# Mutating a minibinder against phosphoribosyl-ATP pyrophosphatase

The target was an archaeal phosphoribosyl-ATP pyrophosphatase.

Target sequence: MSGDGHDGDEVLDELFEVIESRKEELPDGSYTASLFTHEKGENAVLEKLGEETTELLLAAKDDDDEELAHEAADIVYHLLVLLSMKDMELADLRAELRKRR

Starting binder sequence: NLPKIRQKVKIVATKMEGGAEITAVILPRIVKQGEKYTVYMGILLSVEKDGKLPQAITLYDYKLKNEKQLKELLNYALQQAKKNYEKVEVYQ

All structures and binding outcomes here were computed, with no laboratory measurements behind them.

## Round 1: Arg6Glu and Lys8Pro

The starting binder served as the first baseline. On its first strand, Arg6 formed salt bridges with target Asp62 and Asp64, and Lys8 with target Glu67 and Glu71. Mutating them to glutamate and proline was predicted to diminish binding. No reliable bound arrangement emerged, but glutamate probably repelled this acidic patch, and proline may have distorted the strand.

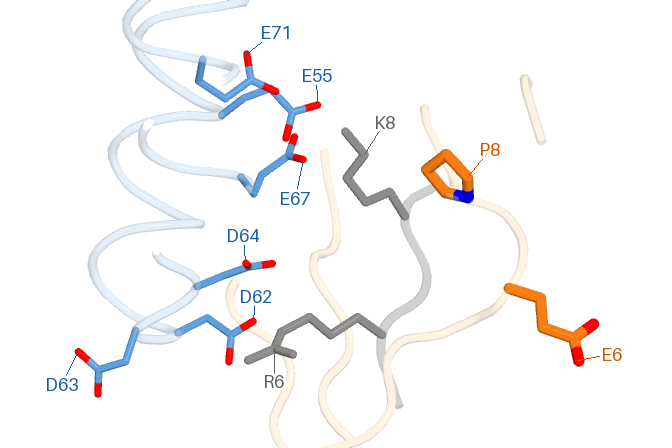
Arg6Glu and Lys8Pro overlaid on the baseline pose, with old side chains gray, new ones orange, and target Glu55, Asp62, Asp63, Asp64, Glu67 and Glu71 blue. The close-ups each come from a single predicted structure, whose polar contacts are dashed; a bond that most other predictions lack is treated as absent in the text.

## Round 2: Glu48Phe and Asp61Lys

Binder Glu48, on strand 3, hydrogen-bonded to target Asn43 near the like-charged Glu47, while binder Asp61, on strand 4, paired with target Lys61. The mutations left predicted binding about the same, and the baseline stayed. Phe48 still rested against target Asn43, and the new lysine found no lasting partner. The lost polar contacts may have mattered little, or been offset by relief of the repulsion.

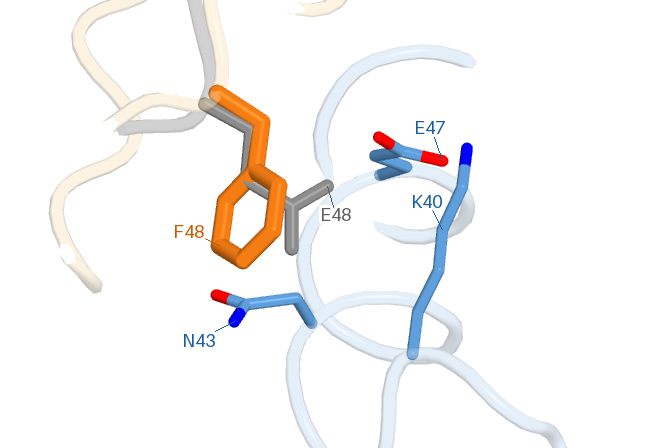
Glu48Phe beside target Lys40, Asn43 and Glu47.

## Round 3: Leu44Phe and Asp61Glu

On binder strand 3, Leu44 lay against the target helix at Gly50 and Glu51; Asp61 bridged to target Lys61. This variant was predicted to bind better and became the baseline.

Phe44 additionally reached target Glu47 and Thr54, binder Ser46 gained a hydrogen bond to target Glu47, and Glu61 made no persistent contact. Glycine leaves room on a helix surface for a ring, but the gain could not be assigned to either mutation alone.

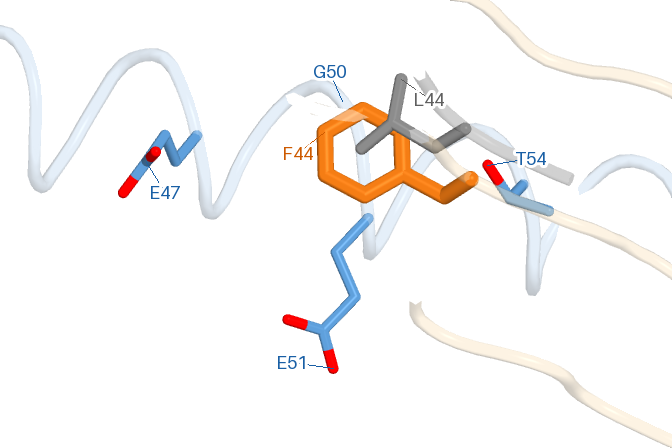
Leu44Phe with target Glu47, Gly50, Glu51 and Thr54.

## Round 4: Lys4Arg and Leu59Tyr

The binder's loop residue Lys4 grazed target Asp62, and Leu59, on strand 4, met target Leu57 and Leu58. The pair was predicted to diminish binding sharply and was dropped. Although Arg4 gained a salt bridge and a hydrogen bond with target Asp62, Tyr59 exchanged target Leu57 for Lys61, and binder Arg29 lost its bridge to target Glu67. Tyrosine perhaps fitted the leucine patch poorly.

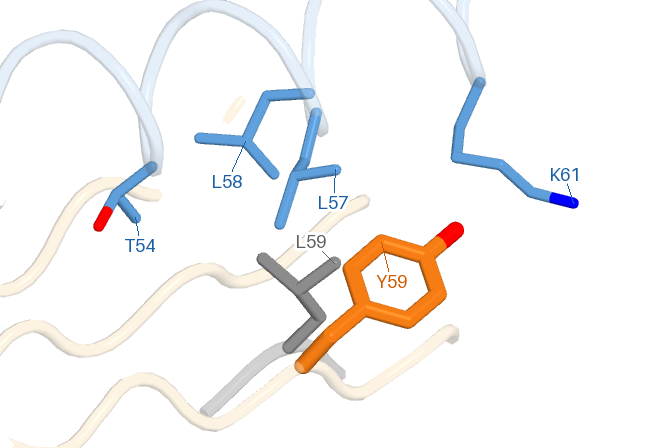
Leu59Tyr among target Thr54, Leu57, Leu58 and Lys61.

## Round 5: Arg6Glu and Glu21Phe

Binder Arg6 bridged to target Asp62 and Asp64 and hydrogen-bonded to the former's backbone. Glu21, on binder strand 2, paired with target Lys40. With both mutated, the design was predicted to bind far worse. Glu6 had no stable contact, and Phe21 only brushed target Lys40. Losing charge pairs at both ends of the site was the likely cost.

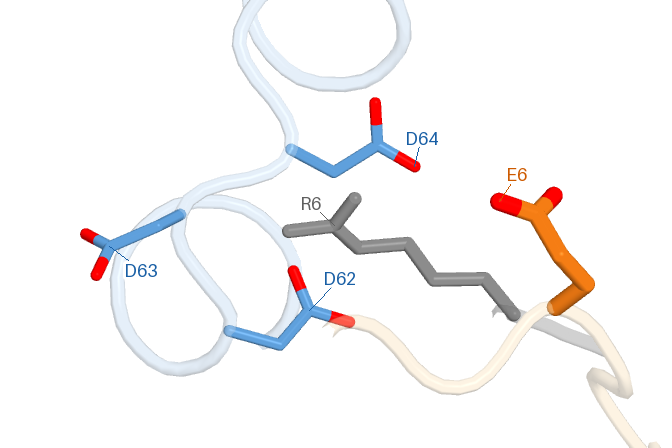
Arg6Glu beside target Asp62, Asp63 and Asp64.

## Round 6: Val31Leu and Ile43Tyr

Val31 and Ile43, on binder strands 2 and 3, scarcely reached target Asp62 and Thr54, respectively. Enlarging both was predicted to diminish binding. The new side chains remained marginal, but binder Arg6 lost its salt bridge to target Asp64, and target Glu55 switched from binder Arg29 to Lys10. The effect may therefore have been indirect.

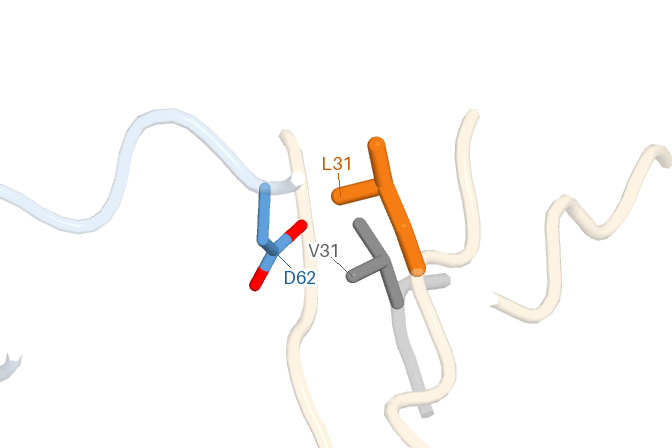
Val31Leu near target Asp62.

## Round 7: Arg6Gly and Leu59Lys

Binder Arg6 engaged the target's acidic loop, while Leu59 covered target Leu57 and Leu58. Much worse binding was predicted for the double mutant, which could not be placed reliably on the target. Glycine presumably forfeited the salt bridges, and lysine would have brought a charge onto a hydrophobic surface.

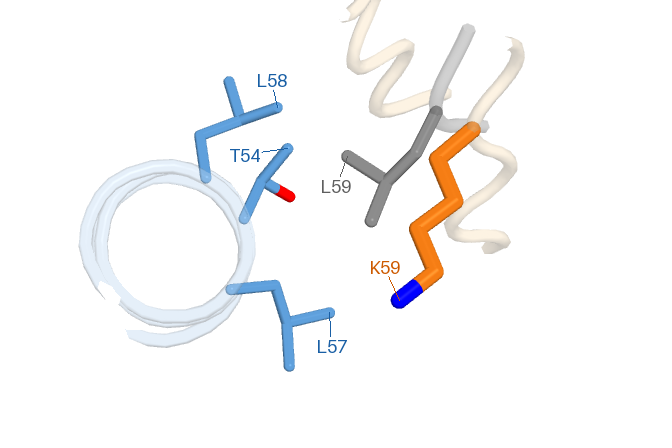
Leu59Lys with target Thr54, Leu57 and Leu58.

## Round 8: Val9Ile and Tyr40Leu

Val9, on binder strand 1, had no regular target partner; Tyr40, on strand 3, leaned on target Lys61 and Asp62. These mutations were predicted to boost binding, and both joined the baseline. Ile9 likewise had no partner, and Leu40 touched the same residues as the tyrosine had, so the contacts did not explain the gain.

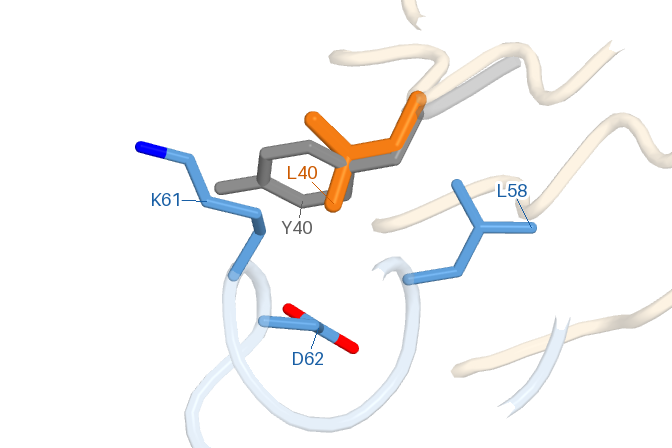
Tyr40Leu beside target Leu58, Lys61 and Asp62.

## Round 9: Leu2Ser and Val31Ser

The binder's loop residue Leu2 made no sustained target contact, and Val31 skimmed target Asp62. With serine at both positions, the binder was predicted to bind worse. Neither position changed its contacts, and binder Lys8 even gained a bridge to target Asp64, leaving the loss unexplained.

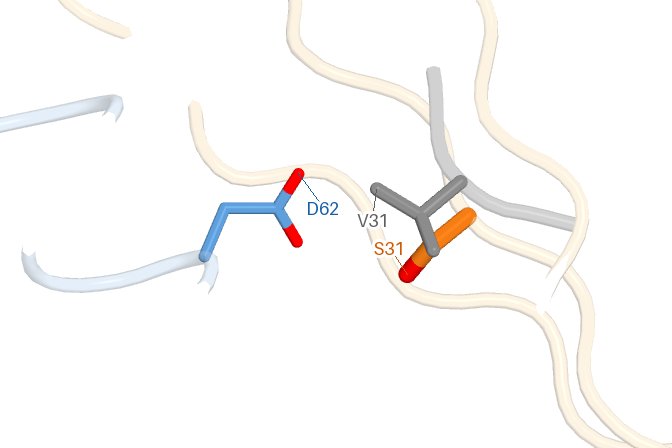
Val31Ser near target Asp62.

## Round 10: Lys10Arg and Leu40Phe

Lys10, on binder strand 1, paired with target Glu51 close to the target's positive Lys48. Binder Leu40 rested on target Lys61 and Asp62. The larger replacements were predicted to diminish binding. Arg10 kept the salt bridge without the nearby like charge, and Phe40 kept the same partners, so the contacts offered no clear cause.

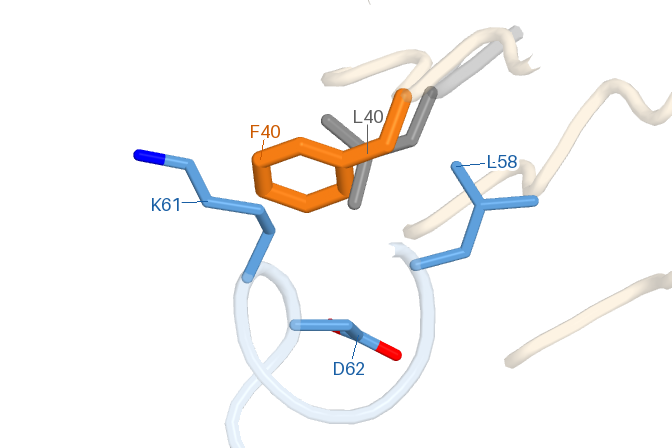
Leu40Phe with target Leu58, Lys61 and Asp62.

## Round 11: Glu48Pro and Ile57Leu

Binder Glu48 hydrogen-bonded to target Asn43, and Ile57, on strand 4, sat against target Thr53 and Thr54. The variant was predicted to bind far worse and yielded no trustworthy complex. Proline lacks a backbone amide hydrogen and may have disrupted strand pairing, though losing the strand-favoring, beta-branched isoleucine could also have contributed.

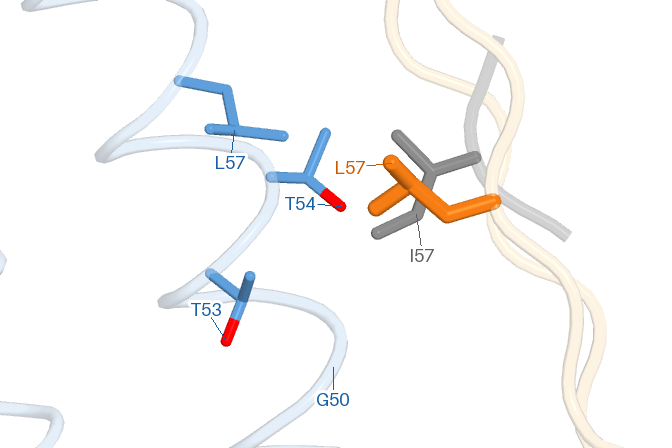
Ile57Leu among target Gly50, Thr53, Thr54 and Leu57.

## Round 12: Arg6Gln and Arg29Tyr

Binder Arg6 held target Asp62 and Asp64, while Arg29, on strand 2, bridged to target Glu55 and lay against Leu58. Replacing both was predicted to diminish binding greatly. The bound geometry was uncertain, but neutral side chains could not have preserved the salt bridges, suggesting that this region needed positive charge.

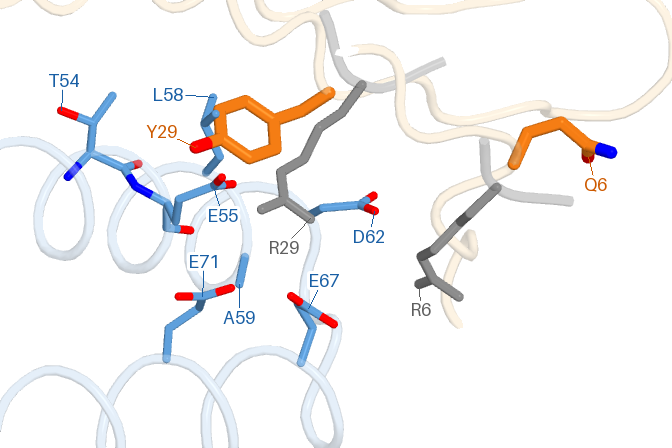
Arg6Gln and Arg29Tyr overlaid on the baseline pose, near target Glu55, Leu58, Ala59, Asp62 and Glu67.

## Round 13: Leu40Tyr and Phe44Leu

Binder Leu40 touched target Lys61 and Asp62, and Phe44 spanned target Glu47, Gly50, Glu51 and Thr54. Restoring the starting residues left predicted binding essentially unchanged, so the baseline kept Leu40 and Phe44.

Tyr40 retained the same partners, Leu44 reached only target Gly50 and Glu51, and binder Ser46 lost its hydrogen bond. The ring's broader contact thus seemed dispensable here, a caution against crediting positions 40 and 44 alone for the earlier gains.

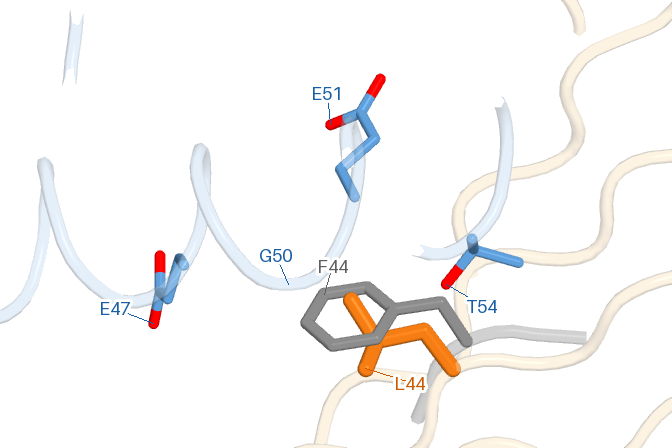
Phe44Leu with target Glu47, Gly50, Glu51 and Thr54.

## Round 14: Arg6Pro and Lys52Val

Binder Arg6 paired with target Asp62 and Asp64, whereas Lys52, in a binder loop, only grazed target Asn43. Far worse binding was predicted after these mutations, with no dependable placement on the target. Proline probably both removed the charge pairing and disturbed the first strand, although the valine's share was unknown.

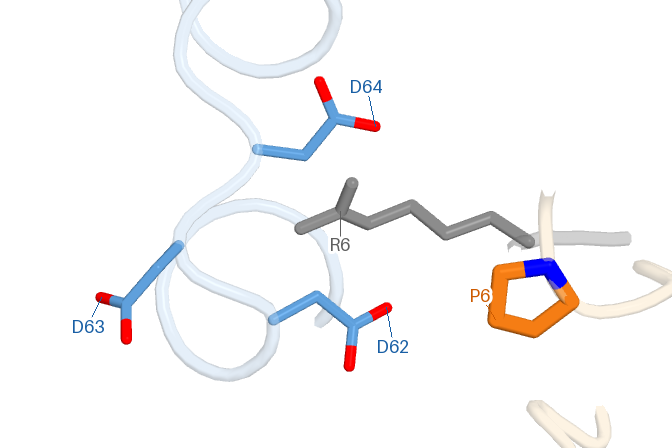
Arg6Pro beside target Asp62, Asp63 and Asp64.

## Round 15: Glu21Asp and Leu53Asn

Binder Glu21 bridged to target Lys40, and the binder's loop residue Leu53 nestled against target Asn43, Leu46 and Glu47. This combination was predicted to bind worse. Asp21 lost the bridge despite keeping its charge, probably because it was too short. The polar Asn53 retained only target Asn43, giving up the hydrophobic contact with Leu46.

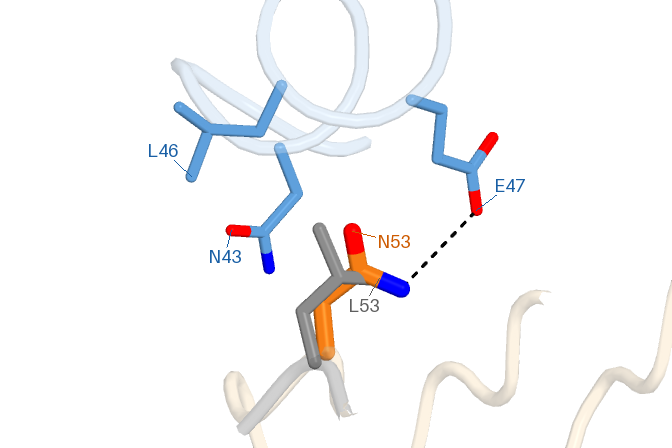
Leu53Asn with target Asn43, Leu46 and Glu47.

## Round 16: Gln55Met and Gln80Glu

Gln55, on binder strand 4, hydrogen-bonded to the backbone of target Leu46; Gln80, in the binder's helix, had no consistent target contact. Together the mutations were predicted to boost binding, giving a new baseline. Met55 only brushed target Leu46 and Glu47, Glu80 gained no partner, and binder Phe44 lost touch with target Thr54. These contacts did not account for the improvement.

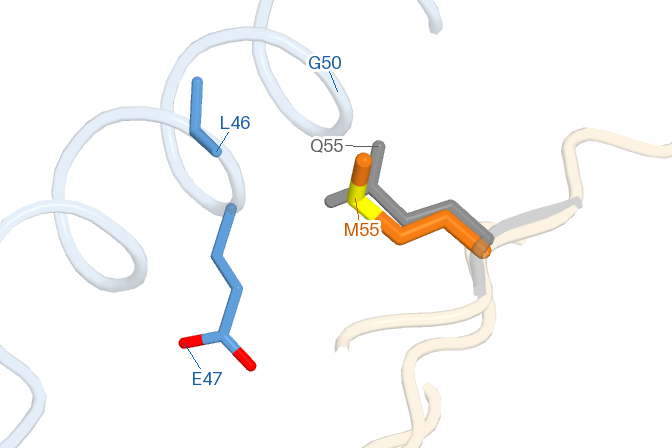
Gln55Met near target Leu46, Glu47 and Gly50.

## Round 17: Arg29Asn and Ile43Tyr

In this baseline, binder Arg29 bridged to target Glu55 and Glu67 and lay across Leu58 and Ala59, while binder Ile43 skimmed target Thr54. The mutations were predicted to diminish binding severely. Asn29 kept only target Leu58, and Tyr43 stayed peripheral. The lost salt bridges seemed the likeliest cause, though Tyr43 had also featured in the decline in round 6.

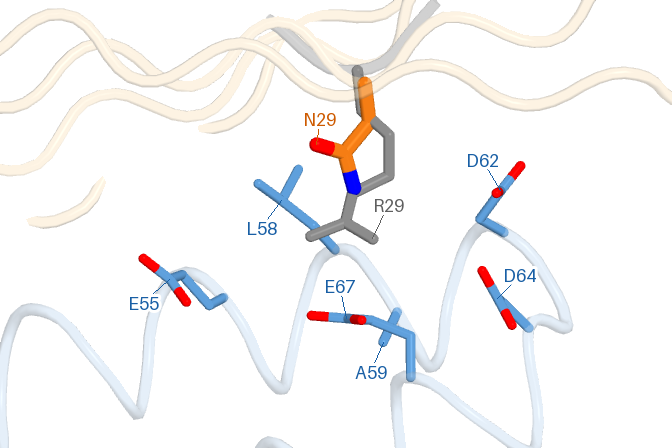
Arg29Asn among target Glu55, Leu58, Ala59, Asp62, Asp64 and Glu67.

## Round 18: Lys4Gln and Glu21Gln

Binder Lys4 lightly touched target Asp62, and Glu21 paired with target Lys40. The double glutamine variant was predicted to bind worse. Gln4 had no lasting contact, Gln21 scarcely reached target Lys40, and binder Arg6 let go of target Asp64. Position 21 apparently needed charge as well as length, although its effect was not isolated.

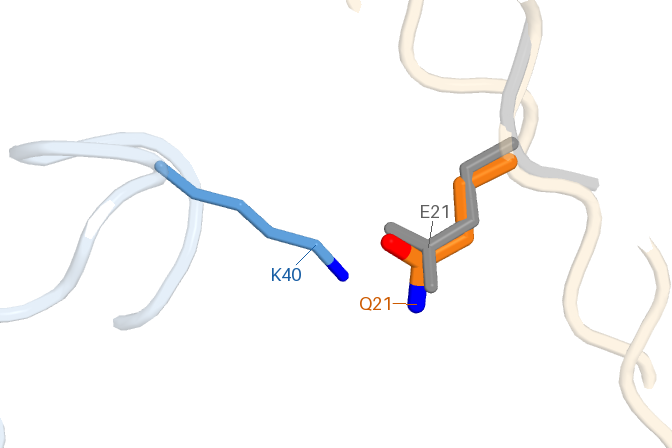
Glu21Gln beside target Lys40.

## The final design

The best design came from round 16 and was predicted to bind far better than the start. It carried Val9Ile, Tyr40Leu, Leu44Phe, Gln55Met, Asp61Glu and Gln80Glu, and its interface was modelled with confidence.

Final binder sequence: NLPKIRQKIKIVATKMEGGAEITAVILPRIVKQGEKYTVLMGIFLSVEKDGKLPMAITLYEYKLKNEKQLKELLNYALQEAKKNYEKVEVYQ

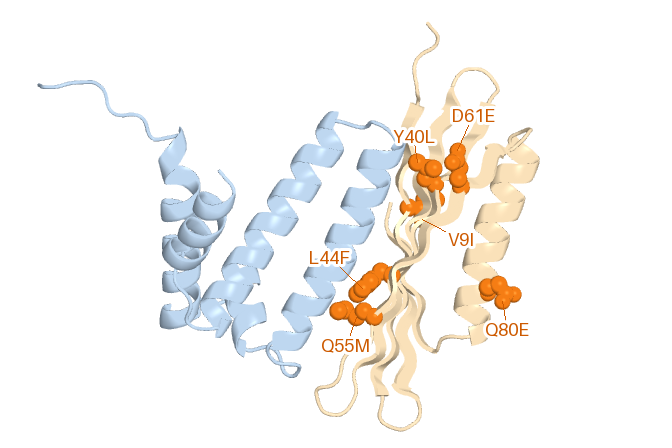
The whole final complex, with the target pale blue, the binder pale orange, and side chains that differ from the start as orange spheres.

## What the target wanted from a binder

The predictions favored long, positive side chains facing the target's acidic surface: binder Arg6 against Asp62 and Asp64, and binder Arg29 against Glu55 and Glu67. Every variant lacking either arginine was predicted to bind worse, though each carried a second mutation. Binder Lys8 and Lys10 added bridges to target Glu67 and Glu51. Opposite target Lys40, the preference was for glutamate at binder position 21.

Along the target helix, the favored designs kept aliphatic binder residues: Val25 on Glu51, Leu27 on Thr54, Glu55 and Leu58, Leu53 around Leu46, Ile57 on Thr53 and Thr54, and Leu59 on Leu57 and Leu58. Binder Leu40 with Phe44 fared about as well as Tyr40 with Leu44. Binder Ser46 and Glu48 supplied hydrogen bonds to target Glu47 and Asn43, though neither appeared essential.

The predictions argued against prolines in the binder's strands, shortening or neutralizing positions 6, 21 and 29, and polar replacements for Leu53 or Leu59. Even peripheral positions such as 31 and 43 called for care, since sparse contact did not make a residue safe to change.